# Fitting an antibody to a DUF5615 protein

The surface this antibody covers is a patch of loops and short stretches of helix on a DUF5615 domain-containing protein from Acidobacteriota. It mixes arginines and other polar residues with an oily run of phenylalanine, leucine and proline.

Target: MKIRFQADADLNQRIVRAVRRGQPAIDFQTADEAQIRTLNDPEVLATAAAEARIVVTHDRTTMPVHFATFIGRQNSPGVFVLSQFLPLKLATGELIMIWEASEAEEWTNILQFLPL

Starting antibody Fv: VH: DVQLQESGPSLVKPSQTLSLTCSVTGDSIDEGAWSWIRKFPGNRLEYMGFVEDERFIFYNPSLKSRISITRDTSKNQYYLDLNSVTTEDTATYYCANEDFDYWGQGTLVTVSA VL: DIVLTQSPATLSVTPGNSVSLSCRASQSVGTLLHWYQQKSHESPRLLIKYATTLNSGIPSRFSGSGSGTDFTLSINSVETEDFGMYFCQQLGGNPPTFGGGTKLEIK

Here is the predicted structure of the unmutated complex.
Amino acid sequence: MKIRFQADADLNQRIVRAVRRGQPAIDFQTADEAQIRTLNDPEVLATAAAEARIVVTHDRTTMPVHFATFIGRQNSPGVFVLSQFLPLKLATGELIMIWEASEAEEWTNILQFLPL
Amino acid sequence: DVQLQESGPSLVKPSQTLSLTCSVTGDSIDEGAWSWIRKFPGNRLEYMGFVEDERFIFYNPSLKSRISITRDTSKNQYYLDLNSVTTEDTATYYCANEDFDYWGQGTLVTVSA
Amino acid sequence: DIVLTQSPATLSVTPGNSVSLSCRASQSVGTLLHWYQQKSHESPRLLIKYATTLNSGIPSRFSGSGSGTDFTLSINSVETEDFGMYFCQQLGGNPPTFGGGTKLEIK
Repeated sequence: MKIRFQADADLNQRIVRAVRRGQPAIDFQTADEAQIRTLNDPEVLATAAAEARIVVTHDRTTMPVHFATFIGRQNSPGVFVLSQFLPLKLATGELIMIWEASEAEEWTNILQFLPL
Repeated sequence: DVQLQESGPSLVKPSQTLSLTCSVTGDSIDEGAWSWIRKFPGNRLEYMGFVEDERFIFYNPSLKSRISITRDTSKNQYYLDLNSVTTEDTATYYCANEDFDYWGQGTLVTVSA
Repeated sequence: DIVLTQSPATLSVTPGNSVSLSCRASQSVGTLLHWYQQKSHESPRLLIKYATTLNSGIPSRFSGSGSGTDFTLSINSVETEDFGMYFCQQLGGNPPTFGGGTKLEIK
């Protein structure tokens, strides 16, 4: 199945807009659309898992720890971690390339730092 | 061709605010993240922070209570304010673009009584 | 903070010989590592971006390798213009950090 994305509250919103513009077929839900801005990491992971969405975040400090705990008890569609210092064009291109080149099932229970 | 140029005072007294301007030509600062970096005597470099827009800003935690980075897109300039400076803030200050392939020439700021 | 340890601190070389400079991170930074050259009274010059990608306008005698925690900058057939300081910078962790530098000098 095609990957569906969930933006974490800290994700640069320009990335979501650029991905949507570059490949309109990509389902990329914003933090506002999902009403997750007040949720903690475990709650964000659970919300995304319920909708079969890969979480995209800048959080490389706490999210990896919470993800490891989460997958010990239930499946996650995955997490992509983008450095907030990665240029917009590179971040956008990585997400589109992964969406085009892979299936959602390949990322189950995987936390992946981008770029690959 | 992109060019960045730092400007501001070269001498600041302790407890004052250090204020610098980066003027950018050949690119618009409306897009991308725009950075400040400083180099201390002894060749130690420190990343200070960036501004992309008012809702996507980063400050180095070591500076968080003292630093502000802002921009004026109509002038194509962005700014560094560092409050309550001490002699330990004596450094060469650089501005740089998102990709770090363009840097200003650097401006030495000395903090001295 | 992620600490970048550069070695050696000083490297003396005869022009025409090849050298390798080391940068080691205290935690994995993936491929998010840049290499810079800085000569006296100049701004840093980006040489290698993302561990292995040669920046535009940089001579092909420069190359980068590594990922995770261990990174190498190689200069094949060093030229007299290559002498100066070399820094690595990581962009994977928060905050970004720089190494202490390697001074490349004429033997």

Binder residues are marked VH or VL and numbered sequentially along each chain, while target residues have no prefix. All structures and binding effects here are computed, not measured. Each trial makes replacements in the template, the best design so far.

At the start, acidic VH residues surround R14, while VH F50, VH F58, VL L91 and VL P96 gather around F85.

## 1. What does VL S28→G + VL L32→K do?

It scores far below the template. In CDR-L1, VL S28 grazes R60 and VL L32 rests against P115. The variant cannot be placed reliably, so its contacts are unknown. Lysine may be a poor match for a nonpolar spot near an arginine, though glycine could also loosen the loop.

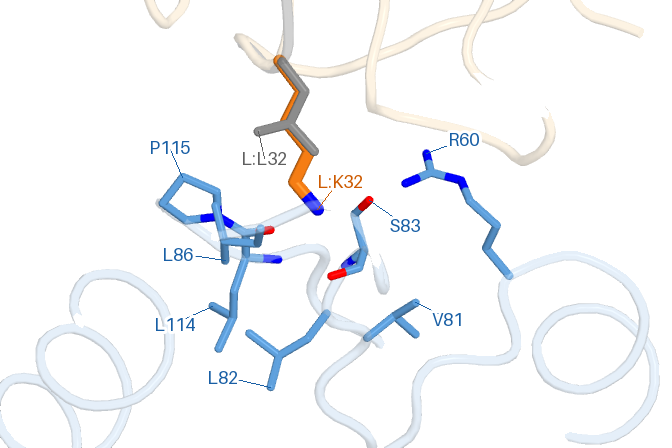
VL L32→K laid onto the earlier pose near R60, L86 and P115, with the old side chain gray, the new one orange and target residues blue. The close-ups each come from a single predicted structure, whose polar contacts are dashed; the description keeps to bonds found in a majority of the models.

## 2. How does VL T31→S + VL L91→A fare?

By the model, this pair is far less likely to bind. VL T31 only brushes P115, but VL L91 in CDR-L3 lies against F85 and hydrogen-bonds to S83 through its backbone. No dependable pose emerges. Shrinking the leucine plausibly leaves a gap beside F85, although neither replacement is tested alone.

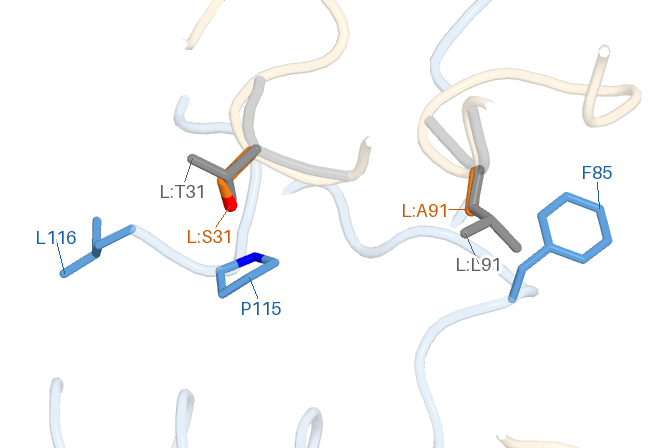
VL L91→A and VL T31→S with F85, P115 and L116.

## 3. What comes of VH E31→I + VL G92→N?

The design scores about level with the template, which is retained. Isoleucine trades the VH E31 salt bridge to R14 for a faint contact, suggesting that this bridge is dispensable. VL N92 keeps glycine's hydrogen bond to R60, which uses the binder's backbone and needs no particular side chain.

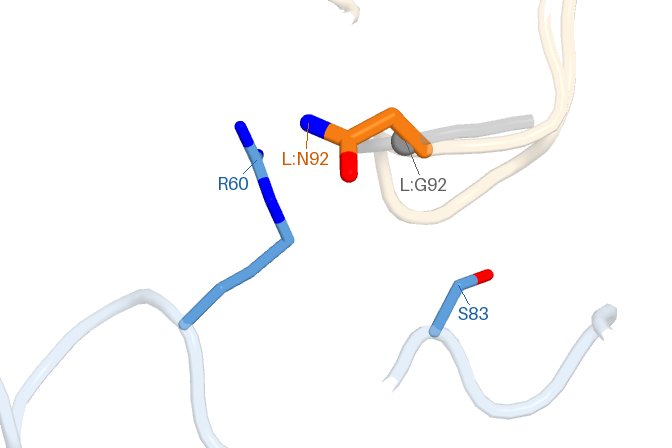
VL G92→N with R60 and S83.

## 4. What happens with VH D99→W?

The result falls far below the template. VH D99 in CDR-H3 just reaches P87, and with tryptophan there the model finds no convincing arrangement. This single replacement is responsible in this background, but the contacts do not reveal why.

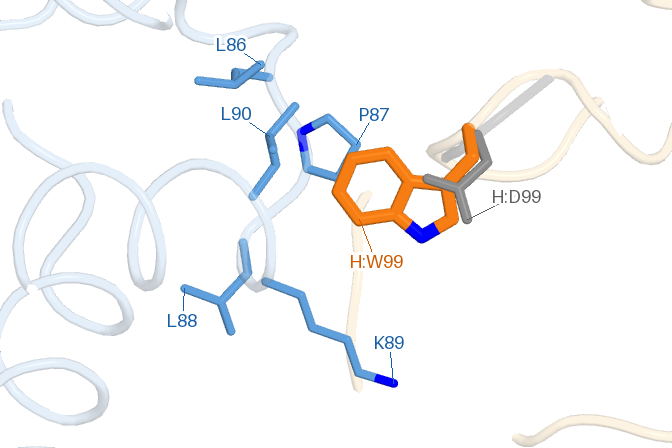
VH D99→W laid onto the earlier pose beside P87, K89 and L90.

## 5. Where does VH D99→S + VL P96→Q land?

It lands far below the template, without a trustworthy pose. The aspartate has little contact to lose, whereas VL P96 sits against F85. A flexible, polar glutamine may both reshape CDR-L3 and offer that ring a poorer surface, but the serine could contribute too.

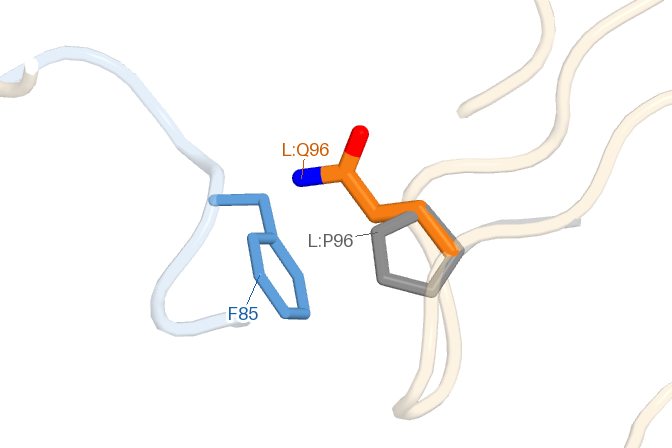
VL P96→Q laid onto the earlier pose next to F85.

## 6. How does the model rate VH E52→Q + VL L32→M?

It rates the pair far more likely to bind, and this becomes the template. In CDR-H2, glutamine gives up glutamate's salt bridge to R14 but still lies along that arginine and hydrogen-bonds to N12. Meanwhile, VH D30 gains a salt bridge to R14.

VL M32 keeps leucine's contact with P115 and also reaches L86. A longer, flexible nonpolar side chain may fit this patch better, and removing a charge may ease the crowding of acids around R14. The two replacements share the credit.

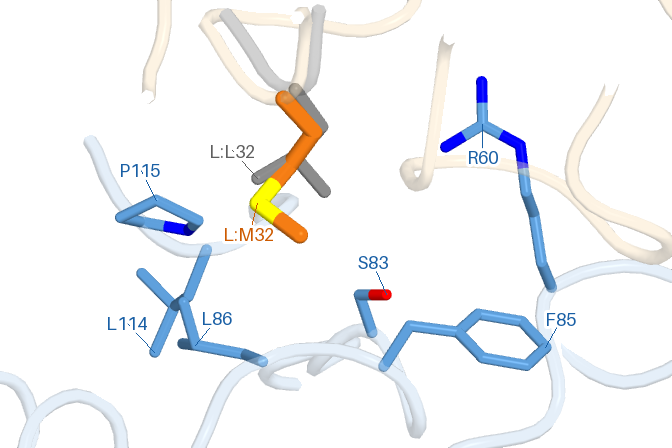
VL L32→M with F85, L86 and P115.

## 7. What follows from VH G32→D + VL G92→Y?

The variant scores below the template. VH position 32 goes from skimming R14 to forming a salt bridge with it, but the VH D30 bridge disappears, so the acids may be competing. VL Y92 loses the backbone hydrogen bond to R60 and makes only glancing contacts with R60, S83 and F113. Since asparagine keeps that bond, the ring's bulk may be shifting the loop.

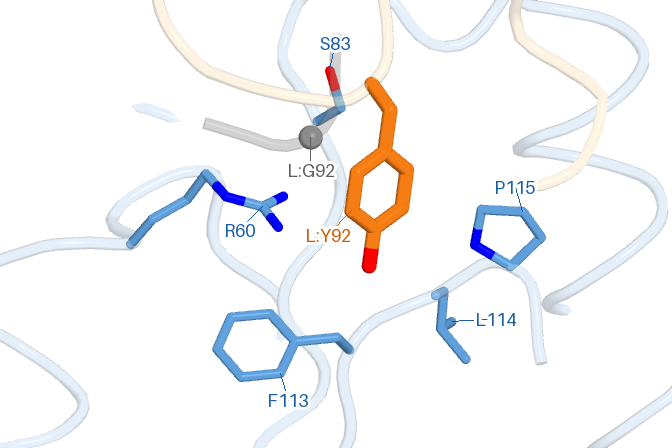
VL G92→Y with R60, S83 and F113.

## 8. What is the effect of VH F50→Y + VH F56→M?

Binding becomes far less likely, by the model. VH Y50 still meets F85, as phenylalanine does. VH F56, however, spans N12, H58 and Q84, and methionine retains only N12, perhaps for lack of a broad, flat face.

More distant links also go: the salt bridges from VH D30 to R14 and from VH R55 to the target's D32, and the hydrogen bond from VH E98 to the L88 backbone.

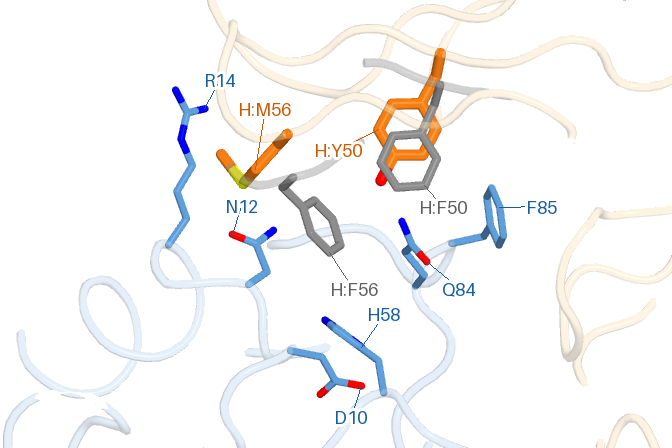
VH F56→M and VH F50→Y with N12, H58, Q84 and F85.

## 9. How does VL L91→I + VL G93→K compare?

It scores far below the template. VL L91 normally contacts F85 and S83, while VL G93 sits at the fringe of R60 and F85. The variant's placement is too uncertain to read. Isoleucine branches close to the backbone and lysine brings positive charge near R60, so either might disturb CDR-L3.

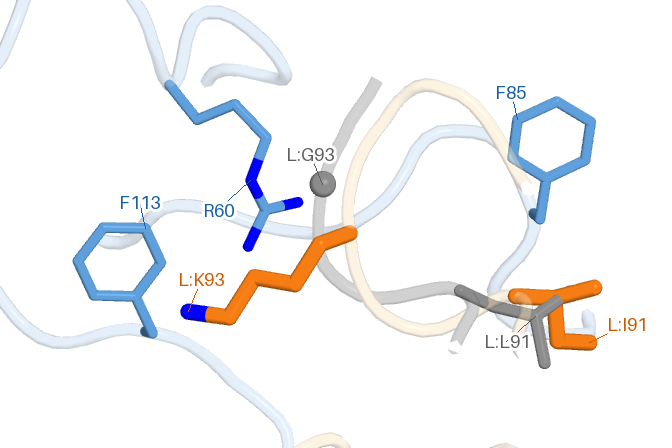
VL L91→I and VL G93→K with R60, F85 and F113.

## 10. What does VH F56→R + VL L91→I bring?

The model finds it far less likely to bind. VH R56 stays against N12 and hydrogen-bonds to H58 and the Q84 backbone, in place of the ring's close fit with those residues. VL I91 keeps the backbone bond to S83 but loses F85, and the VH R55 bridge to the target's D32 breaks. The new hydrogen bonds apparently fail to repay these losses.

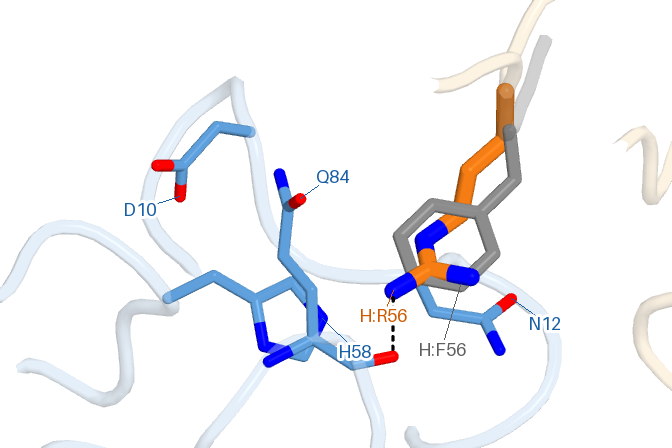
VH F56→R with N12, H58 and Q84.

## 11. How does VH E31→D + VL N94→D turn out?

This pair scores above the template and replaces it. By now VH E31 only grazes R14, and aspartate does the same. VL D94, like the asparagine before it, hydrogen-bonds to Q84 and lies against F85. The contacts do not explain the gain, though extra negative charge in the vicinity of R60 might help.

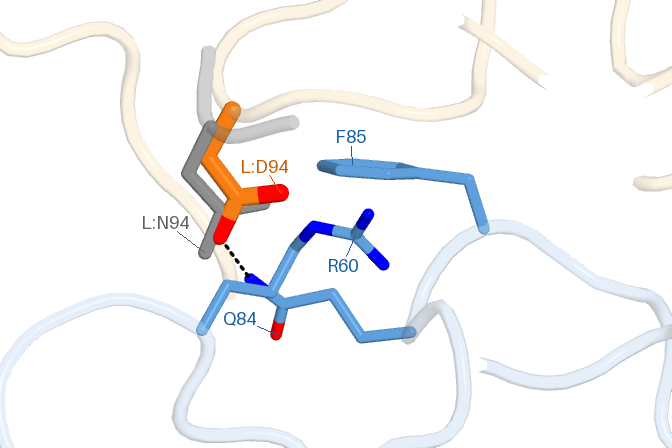
VL N94→D with R60, Q84 and F85.

## 12. What does VH D99→W do in this template?

The design is more likely to bind, by the model, and the tryptophan is carried forward. Where aspartate scarcely meets P87, the large ring settles against both P87 and L90, a natural match for nonpolar side chains.

The same replacement scores far below its template in trial 4. The replacements adopted since may stabilize the pose enough to accommodate the ring, so its value depends on the rest of the binder.

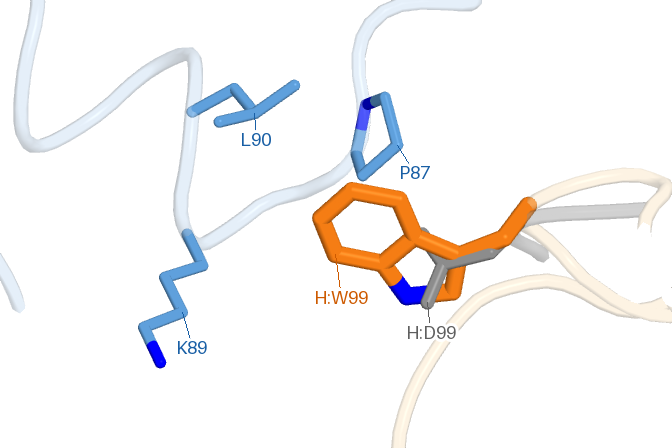
VH D99→W with P87, K89 and L90.

## 13. What results from VH D53→E + VH F56→Y?

The score drops far below the template's. VH E53 keeps the salt bridge to R14 and now also leans on it, but VH D30 loses its backbone hydrogen bond and salt bridge there, and VH Q52 no longer lies along the arginine. VH Y56 keeps N12 and hydrogen-bonds to the Q13 backbone, while leaving H58 and Q84. Both replacements look conservative, yet the added atoms seem to upset a close fit.

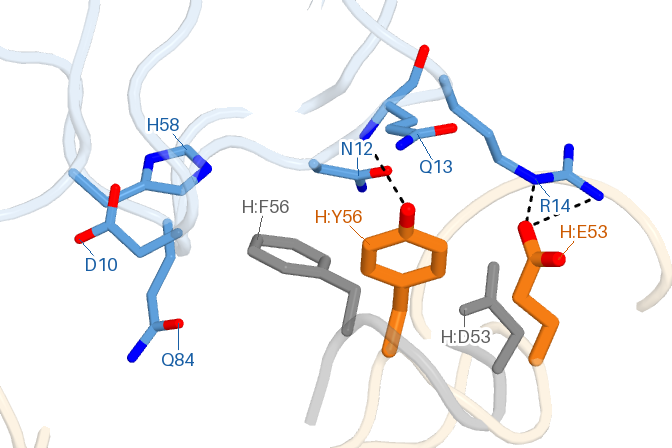
VH F56→Y and VH D53→E with N12, Q13, R14, H58 and Q84.

## 14. Where does VL M32→F + VL G93→Y leave the design?

It ends up far less likely to bind, by the model, with no credible pose. One rigid ring replaces the methionine that touches L86 and P115, and another replaces a glycine at the edge of R60 and F85. Crowding at either site is a reasonable guess.

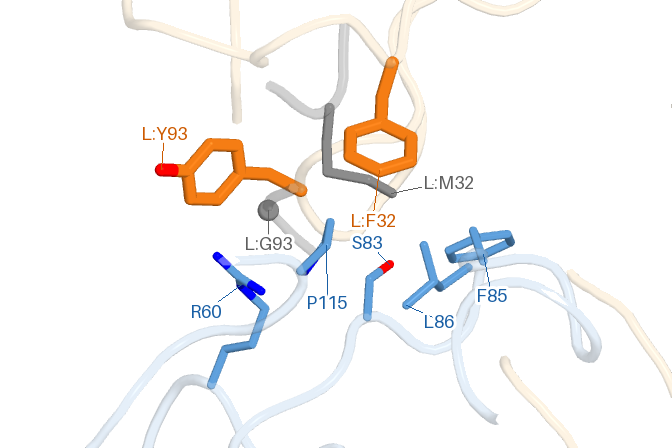
VL M32→F and VL G93→Y with R60, F85, L86 and P115.

## 15. How does VH Q52→Y + VH W99→P score?

It comes in far below the template, and the model cannot settle on a placement. Tyrosine may be too large for the spot where glutamine bonds to N12 and flanks R14. Proline removes the ring covering P87 and L90 and could also bend CDR-H3. Their effects cannot be separated.

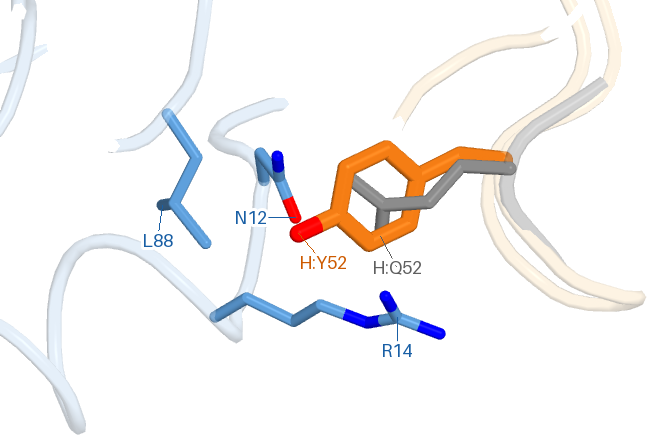
VH Q52→Y laid onto the earlier pose near N12, R14 and L88.

## What this target wants

The best design comes from trial 12 and scores far above the start, with a confidently predicted interface. It carries VH E31→D + VH E52→Q + VH D99→W + VL L32→M + VL N94→D.

Final design: VH: DVQLQESGPSLVKPSQTLSLTCSVTGDSIDDGAWSWIRKFPGNRLEYMGFVQDERFIFYNPSLKSRISITRDTSKNQYYLDLNSVTTEDTATYYCANEWFDYWGQGTLVTVSA VL: DIVLTQSPATLSVTPGNSVSLSCRASQSVGTMLHWYQQKSHESPRLLIKYATTLNSGIPSRFSGSGSGTDFTLSINSVETEDFGMYFCQQLGGDPPTFGGGTKLEIK

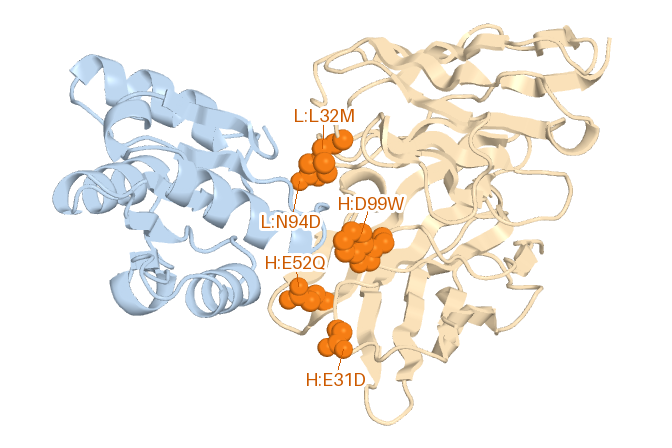
The final complex, with the target pale blue, the binder pale orange and side chains that differ from the start as orange spheres.

The predictions favor a snug, largely nonpolar cradle for F85, built from VH Y47, VH F50, VH F58, VL L91 and VL P96. Nearby, they favor flexible VL M32 against L86 and P115, VL Y50 against L86 and L90, and, in the improved background, VH W99 over P87 and L90. Phenylalanine at VH 56 spans N12, H58 and Q84 as no tested substitute does.

Around R14, the preferred arrangement has short acids at VH 30 and VH 53, with neutral VH Q52 bonding to N12. Polar links complete the site: VH R55 to the target's D32, VH E98 to the L88 backbone, VL D94 to Q84, and the backbones of VL L91 and VL G92 to S83 and R60.

Most evidence comes from paired replacements, so the cautions are tentative. The predictions argue against crowding R14 with more or longer acids, placing lysines or large rings near R60, and altering VL L91 or VL P96. A new hydrogen bond or salt bridge appears to be a poor trade when it displaces contacts that already fit.